The site on this acyl carrier protein from an Actinomycetes bacterium posed a mixed chemical problem: an exposed strand edge offering backbone hydrogen bonds, beside a helix bearing both hydrophobic and charged side chains. A binder had to pair with the strand and cover the greasy surface without stranding a charge.

Target sequence: MIEVKIDVKLTSDRQLLNTDPVDIFDALAEVFFDDESVTEQDMAADYGIMKIDMDMWVSTNSVEEAFAIGVQAVKAAISAAAKQVPWVSAEIDSISAGQLEAA

Starting minibinder, 79 residues: LLLMIEFEVKKYSFRISFYPIENDEDGDLLVHIIVERIEDGKEVLEAEGLLEGEPTNEELAEIIKEVKEEVEEKVEEEQ

The binder's first strand paired with target D93, I95 and A97, while its helix lay against target E64, F67 and V71. All structures and outcomes here were computed from models of the interface, not measured. Each candidate was built on, and compared with, the best design so far, called the reference.

## Candidate 1

L3->I and E6->L changed the binder's first strand, and S13->N its second. L3 had packed on target F67 and I95, E6 had paired with the backbone of target A97, and S13 had lacked a steady contact.

The candidate ranked better and became the reference. I3 and L6 kept the old contacts, and both L6 and N13 reached target L100, although binder N57 lost a hydrogen bond to target K75 and binder A61 drew off target E64. Covering the hydrophobic L100 plausibly helped, but no mutation was tested alone.

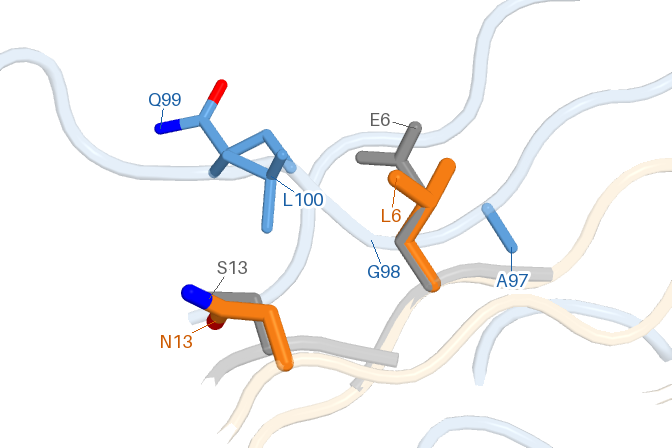
E6->L and S13->N near target A97 to L100, with old side chains gray, new ones orange and target residues blue. Here and below, any dashes link polar atoms that lie close in one sampled model; a bond that most other predictions lack is treated as absent in the text.

## Candidate 2

Next came L2->R, M4->L and L6->Q. L2 had paired with the backbone of target D93 and I95, M4 with I95 and A97, and L6 with A97 while packing on L100.

Predicted affinity was about the same, so the reference stayed. The pairing survived, as expected of main-chain bonds. Q6 exchanged target L100 for packing and a hydrogen bond at target Q99, and binder N13 left L100 too. Gains and losses may have cancelled.

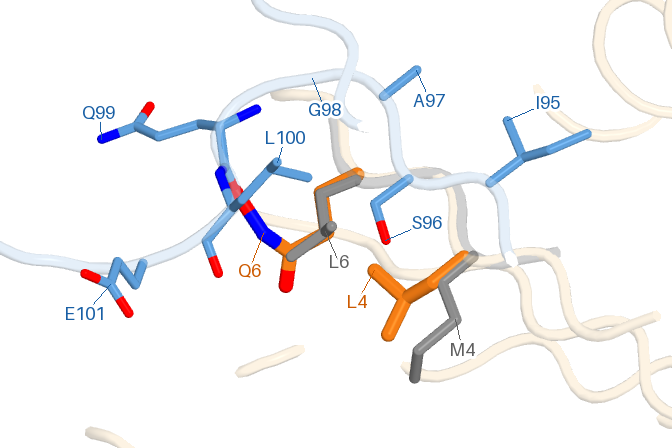
L6->Q and M4->L alongside target I95 to E101.

## Candidate 3

L2->T and E8->H both fell in the first strand. L2 had made backbone bonds to target D93 and I95, while E8 had touched nothing consistently.

This pair ranked better and was carried forward. T2 kept the pairing, H8 packed on target E101, and binder N13 hydrogen-bonded to that residue's backbone. Binder L1 and L6 added contacts with target S94 and Q99, respectively. Threonine suits strands, and removing a carboxylate near E101 may have eased repulsion; either could have contributed.

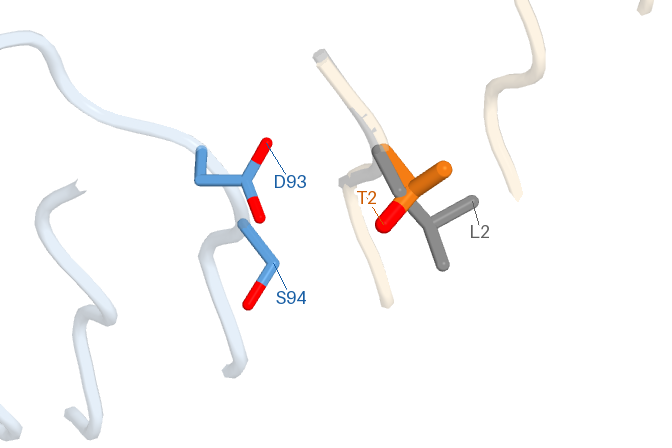
L2->T beside target D93 and S94.

## Candidate 4

L6->I altered a residue that paired with target A97 and lay along the G98 to L100 loop. It came with A61->E in the helix, where alanine had only grazed target E64 and F67.

Predicted affinity was lower. I6 retained leucine's partners, E61 packed on target E64 and A68, and binder L1 left target S94. Setting one glutamate against another was a likely cost, though branching at position 6 may also have mattered.

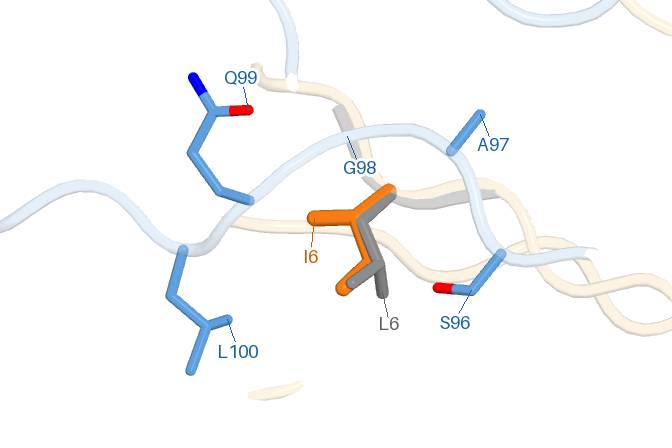
L6->I against target S96 to L100.

## Candidate 5

K65->I and K68->Y replaced two lysines on the binder's helix. K65 had packed on target E64, and K68 had formed a salt bridge with it.

The result ranked far worse, and the model could not place the binder reliably, so there were no new contacts to read. Presumably E64 needed a positive partner, which neither replacement could supply.

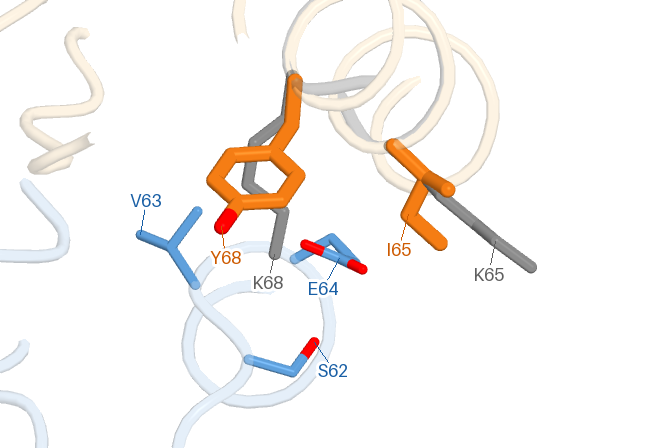
K65->I and K68->Y near target S62, V63 and E64, with the variant laid onto the earlier design's pose.

## Candidate 6

I3->M and L6->Y put larger or longer side chains on the first strand. I3 had rested on target F67 and I95, and L6 on the target's G98 to L100 loop.

The candidate ranked worse. Both new residues kept the same partners, so the contacts did not explain the drop. Methionine's flexibility or tyrosine's bulk may have made for a poorer fit.

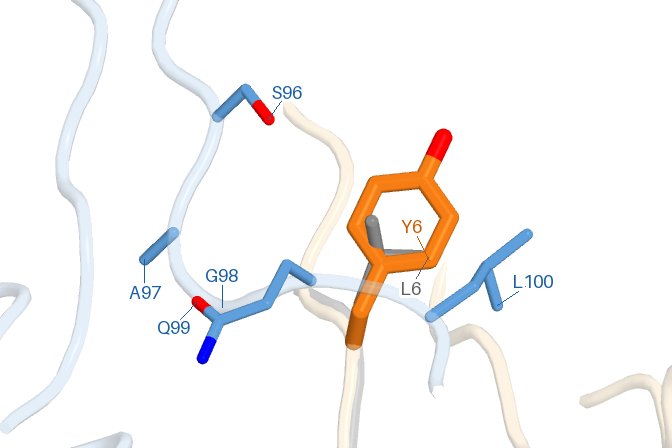
L6->Y next to target S96 to L100.

## Candidate 7

T2->S, I3->M and I5->L each removed a beta-branched residue. T2 had paired with target D93 and I95, I3 had packed on F67 and I95, and I5 on V63 and F67.

Predicted affinity fell. Those contacts persisted and L5 added target A97, but binder L1 came away from target D93 and S94. Since beta-branching favors an extended backbone, the end of the strand may have loosened.

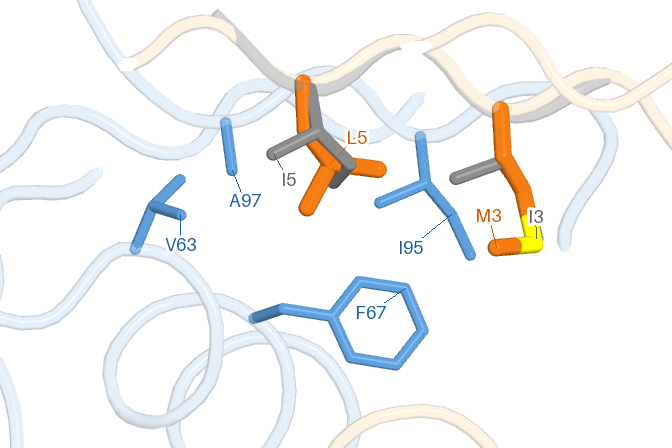
I5->L and I3->M facing target V63, F67, I95 and A97.

## Candidate 8

I5->M in the strand was combined with I64->T in the helix. I5 had covered target V63 and F67, and binder I64 had packed on target E64 and F67.

This ranked far worse. M5 kept its partners, but T64 no longer reached F67. Binder N57 shifted from target V71 to F67, and binder L1 lost target S94. A small polar threonine probably left the aromatic ring poorly covered, though methionine may have shared the blame.

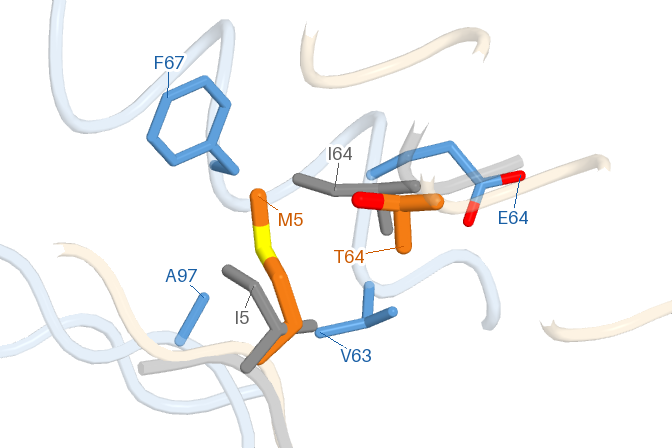
I5->M and I64->T around target V63, E64, F67 and A97.

## Candidate 9

The mutations were M4->K and F7->W. M4 had made backbone bonds with target I95 and A97, and F7 had just brushed target V63.

Predicted affinity was much lower. K4 still paired and W7 packed on V63, but binder L1 lost target S94 and binder H8 lost target E101. Losses at both ends of the strand suggested that the bulky indole had displaced it, although a cost from lysine could not be excluded.

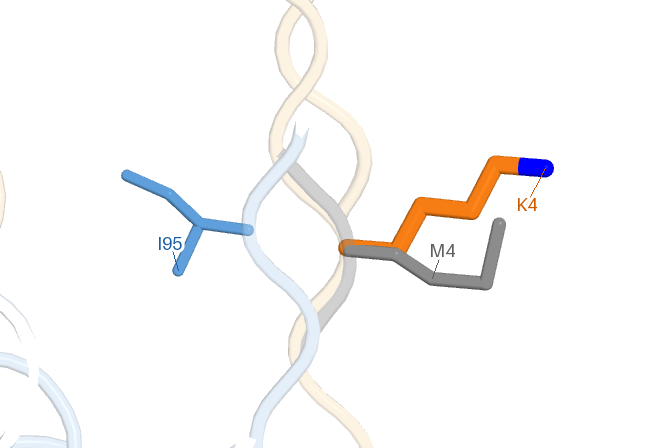
M4->K beside target I95.

## Candidate 10

L1->M changed the binder's first residue, which had packed along target I92 to I95. M4->E placed a carboxylate at a position paired with target I95 and A97.

The candidate ranked better and took over as the reference. M1 touched target I92, D93 and I95 but not S94, and E4 kept the backbone bonds. The contacts offered no clear explanation; glutamate may simply have suited a side of the strand facing away from the hydrophobic patch.

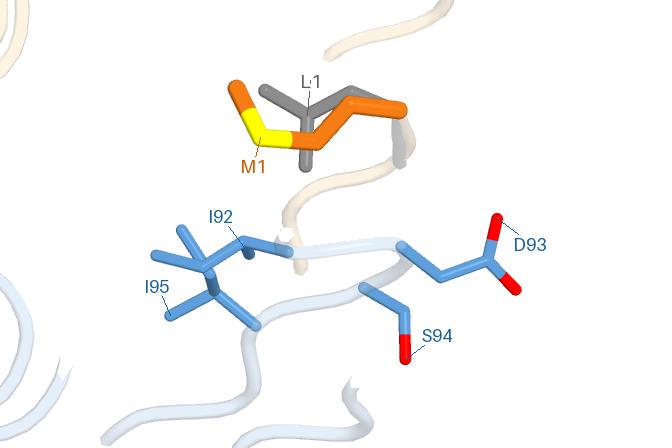
L1->M along target I92, D93, S94 and I95.

## Candidate 11

I5->M was paired with L6->A. I5 had sat on target V63 and F67, and L6 on target G98, Q99 and L100.

The design ranked far worse. M5 added target A97, but A6 lost G98, and binder H8 and N13 let go of the target loop. Binder E4 and R15 now touched target L100, and binder I38 reached target A102. The loop had probably rearranged without leucine's support, though M5 was now common to two large declines.

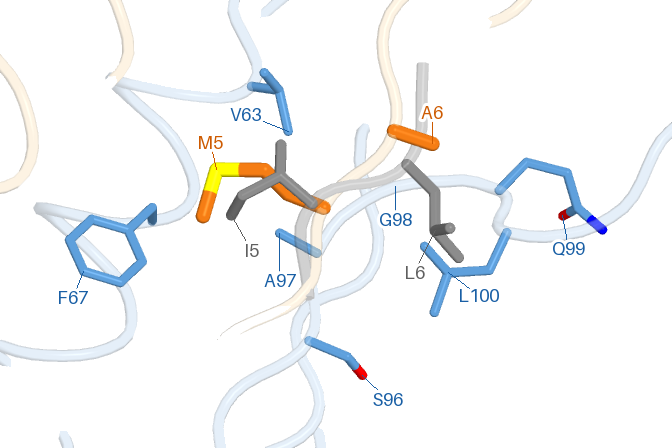
L6->A and I5->M with target V63, F67 and S96 to L100.

## Candidate 12

F18->L and E36->T lay in the second and third strands, with no steady target contact. N57->A shortened a helix residue that had packed on target V71.

The ranking was essentially unchanged, and the reference was kept. L18 and T36 stayed off the interface, A57 touched target A68 and V71, and binder A61 met target E64. A methyl group apparently sufficed at position 57.

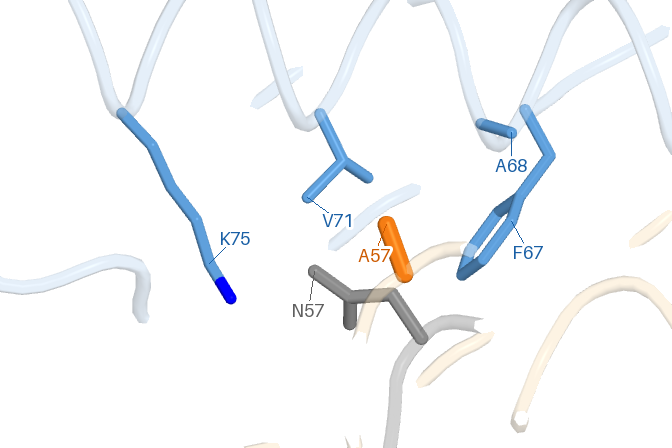
N57->A near target F67, A68, V71 and K75.

## Candidate 13

This combined L6->Q, N13->I and L60->F. L6 had lain along the target loop, N13 had packed on target L100 and E101 and bonded to the E101 backbone, and L60 had touched target F67.

Predicted affinity dropped sharply. Q6 and binder H8 hydrogen-bonded to target Q99, and F60 stayed on F67. However, I13 made no steady contact, H8 left E101, and binder I38 left L100. Q6 had been tolerated in candidate 2, which pointed toward the lost asparagine amide or crowding by F60.

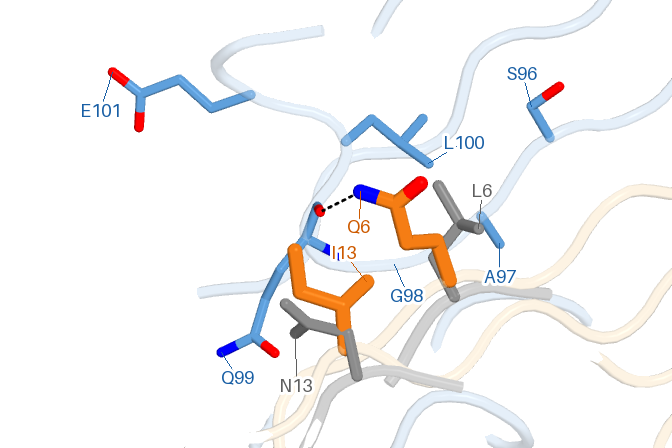
L6->Q and N13->I by target S96 to E101.

## Candidate 14

N57->A returned, now with E76->D farther along the helix. N57 had contacted target V71, while E76 had no regular partner.

Predicted affinity held about level, leaving the reference in place. A57 still packed on V71, and D76 remained clear of the target. As in candidate 12, the amide at 57 seemed dispensable.

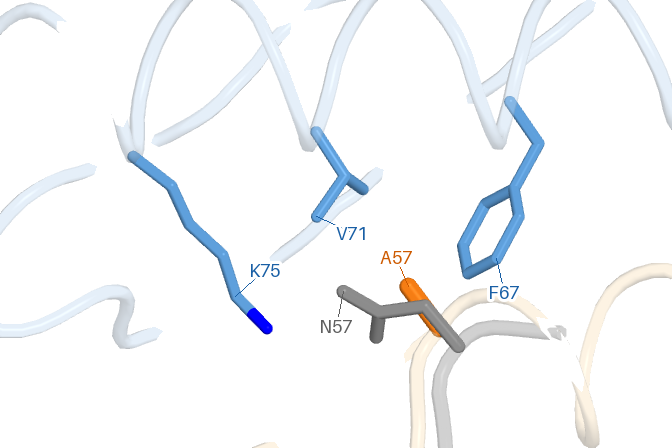
N57->A near target F67, V71 and K75.

## Candidate 15

L60->F, K65->Q and K68->M all changed the helix. L60 had packed on target F67, K65 on target E64, and K68 had supplied the salt bridge to E64.

The candidate ranked worse. F60 and Q65 kept their partners, but M68 only skimmed target V63 and E64. New contacts from binder N57 to target A68 and K75, and from binder A61 to E64, did not compensate. Losing the salt bridge was a likely cause, consistent with candidate 5, although F60 confounded the comparison.

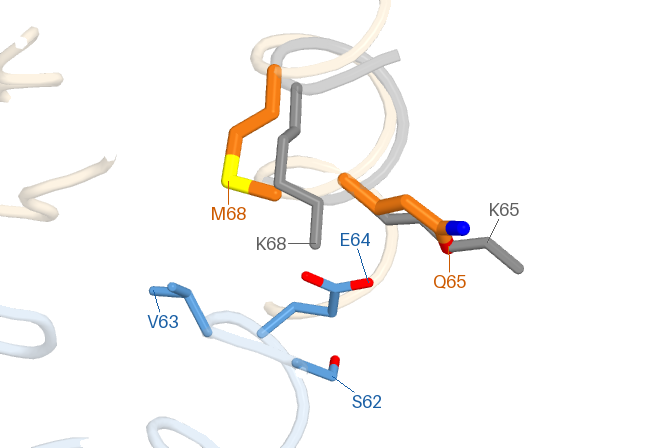
K68->M and K65->Q near target S62, V63 and E64.

## Candidate 16

E39->A lay in the third strand and T56->S in the loop before the helix. Neither original residue had held a target contact.

Predicted affinity was lower. The replacements also stayed off the target; binder M1 lost target D93, while binder N57 bonded to target K75 and binder A61 touched target E64. These shifts gave no clear reason, and an indirect effect through the binder's fold was possible.

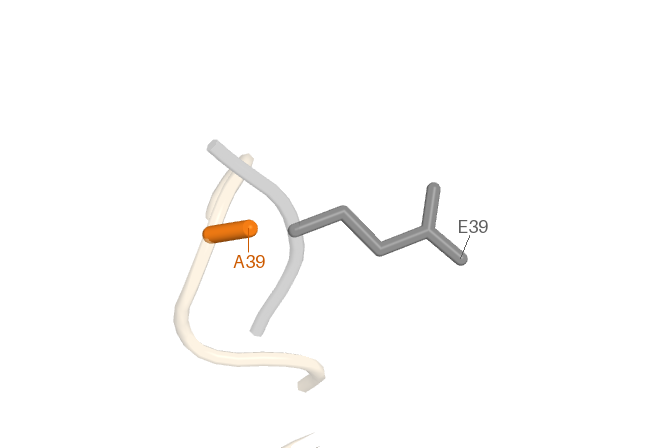
E39->A, with no target residue close enough to be drawn.

## What the predictions favored

Candidate 10 was the best overall, ranking far better than the start with a confidently predicted interface. It carried L1->M, L2->T, L3->I, M4->E, E6->L, E8->H and S13->N.

Final sequence: MTIEILFHVKKYNFRISFYPIENDEDGDLLVHIIVERIEDGKEVLEAEGLLEGEPTNEELAEIIKEVKEEVEEKVEEEQ

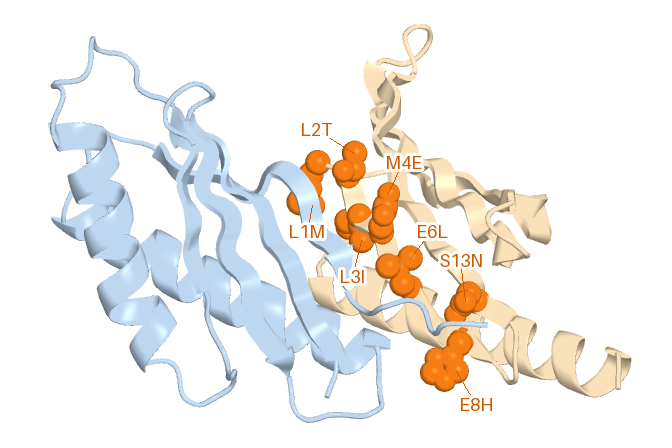
The whole final complex, with the target pale blue, the binder pale orange and side chains that differ from the start as orange spheres.

The predictions favored a strand pairing through binder positions 2, 4 and 6 with target D93, I95 and A97, with methionine at 1 and threonine at 2 in the best design. Around target F67, they favored aliphatic side chains: isoleucine at 3, 5 and 64, and leucine at 60. The target's G98 to E101 loop was best served by leucine at 6, histidine at 8 and a hydrogen-bonding asparagine at 13. Target E64 called for lysines at 65 and 68, with 68 forming the salt bridge, while position 57 accepted alanine.

Because mutations came in groups, the warnings applied to combinations. The predictions argued against designs that removed both lysines, put an acid next to target E64, shrank binder 6 or 64, placed methionine at 3 or 5, or introduced larger aromatics at 6, 7 or 60.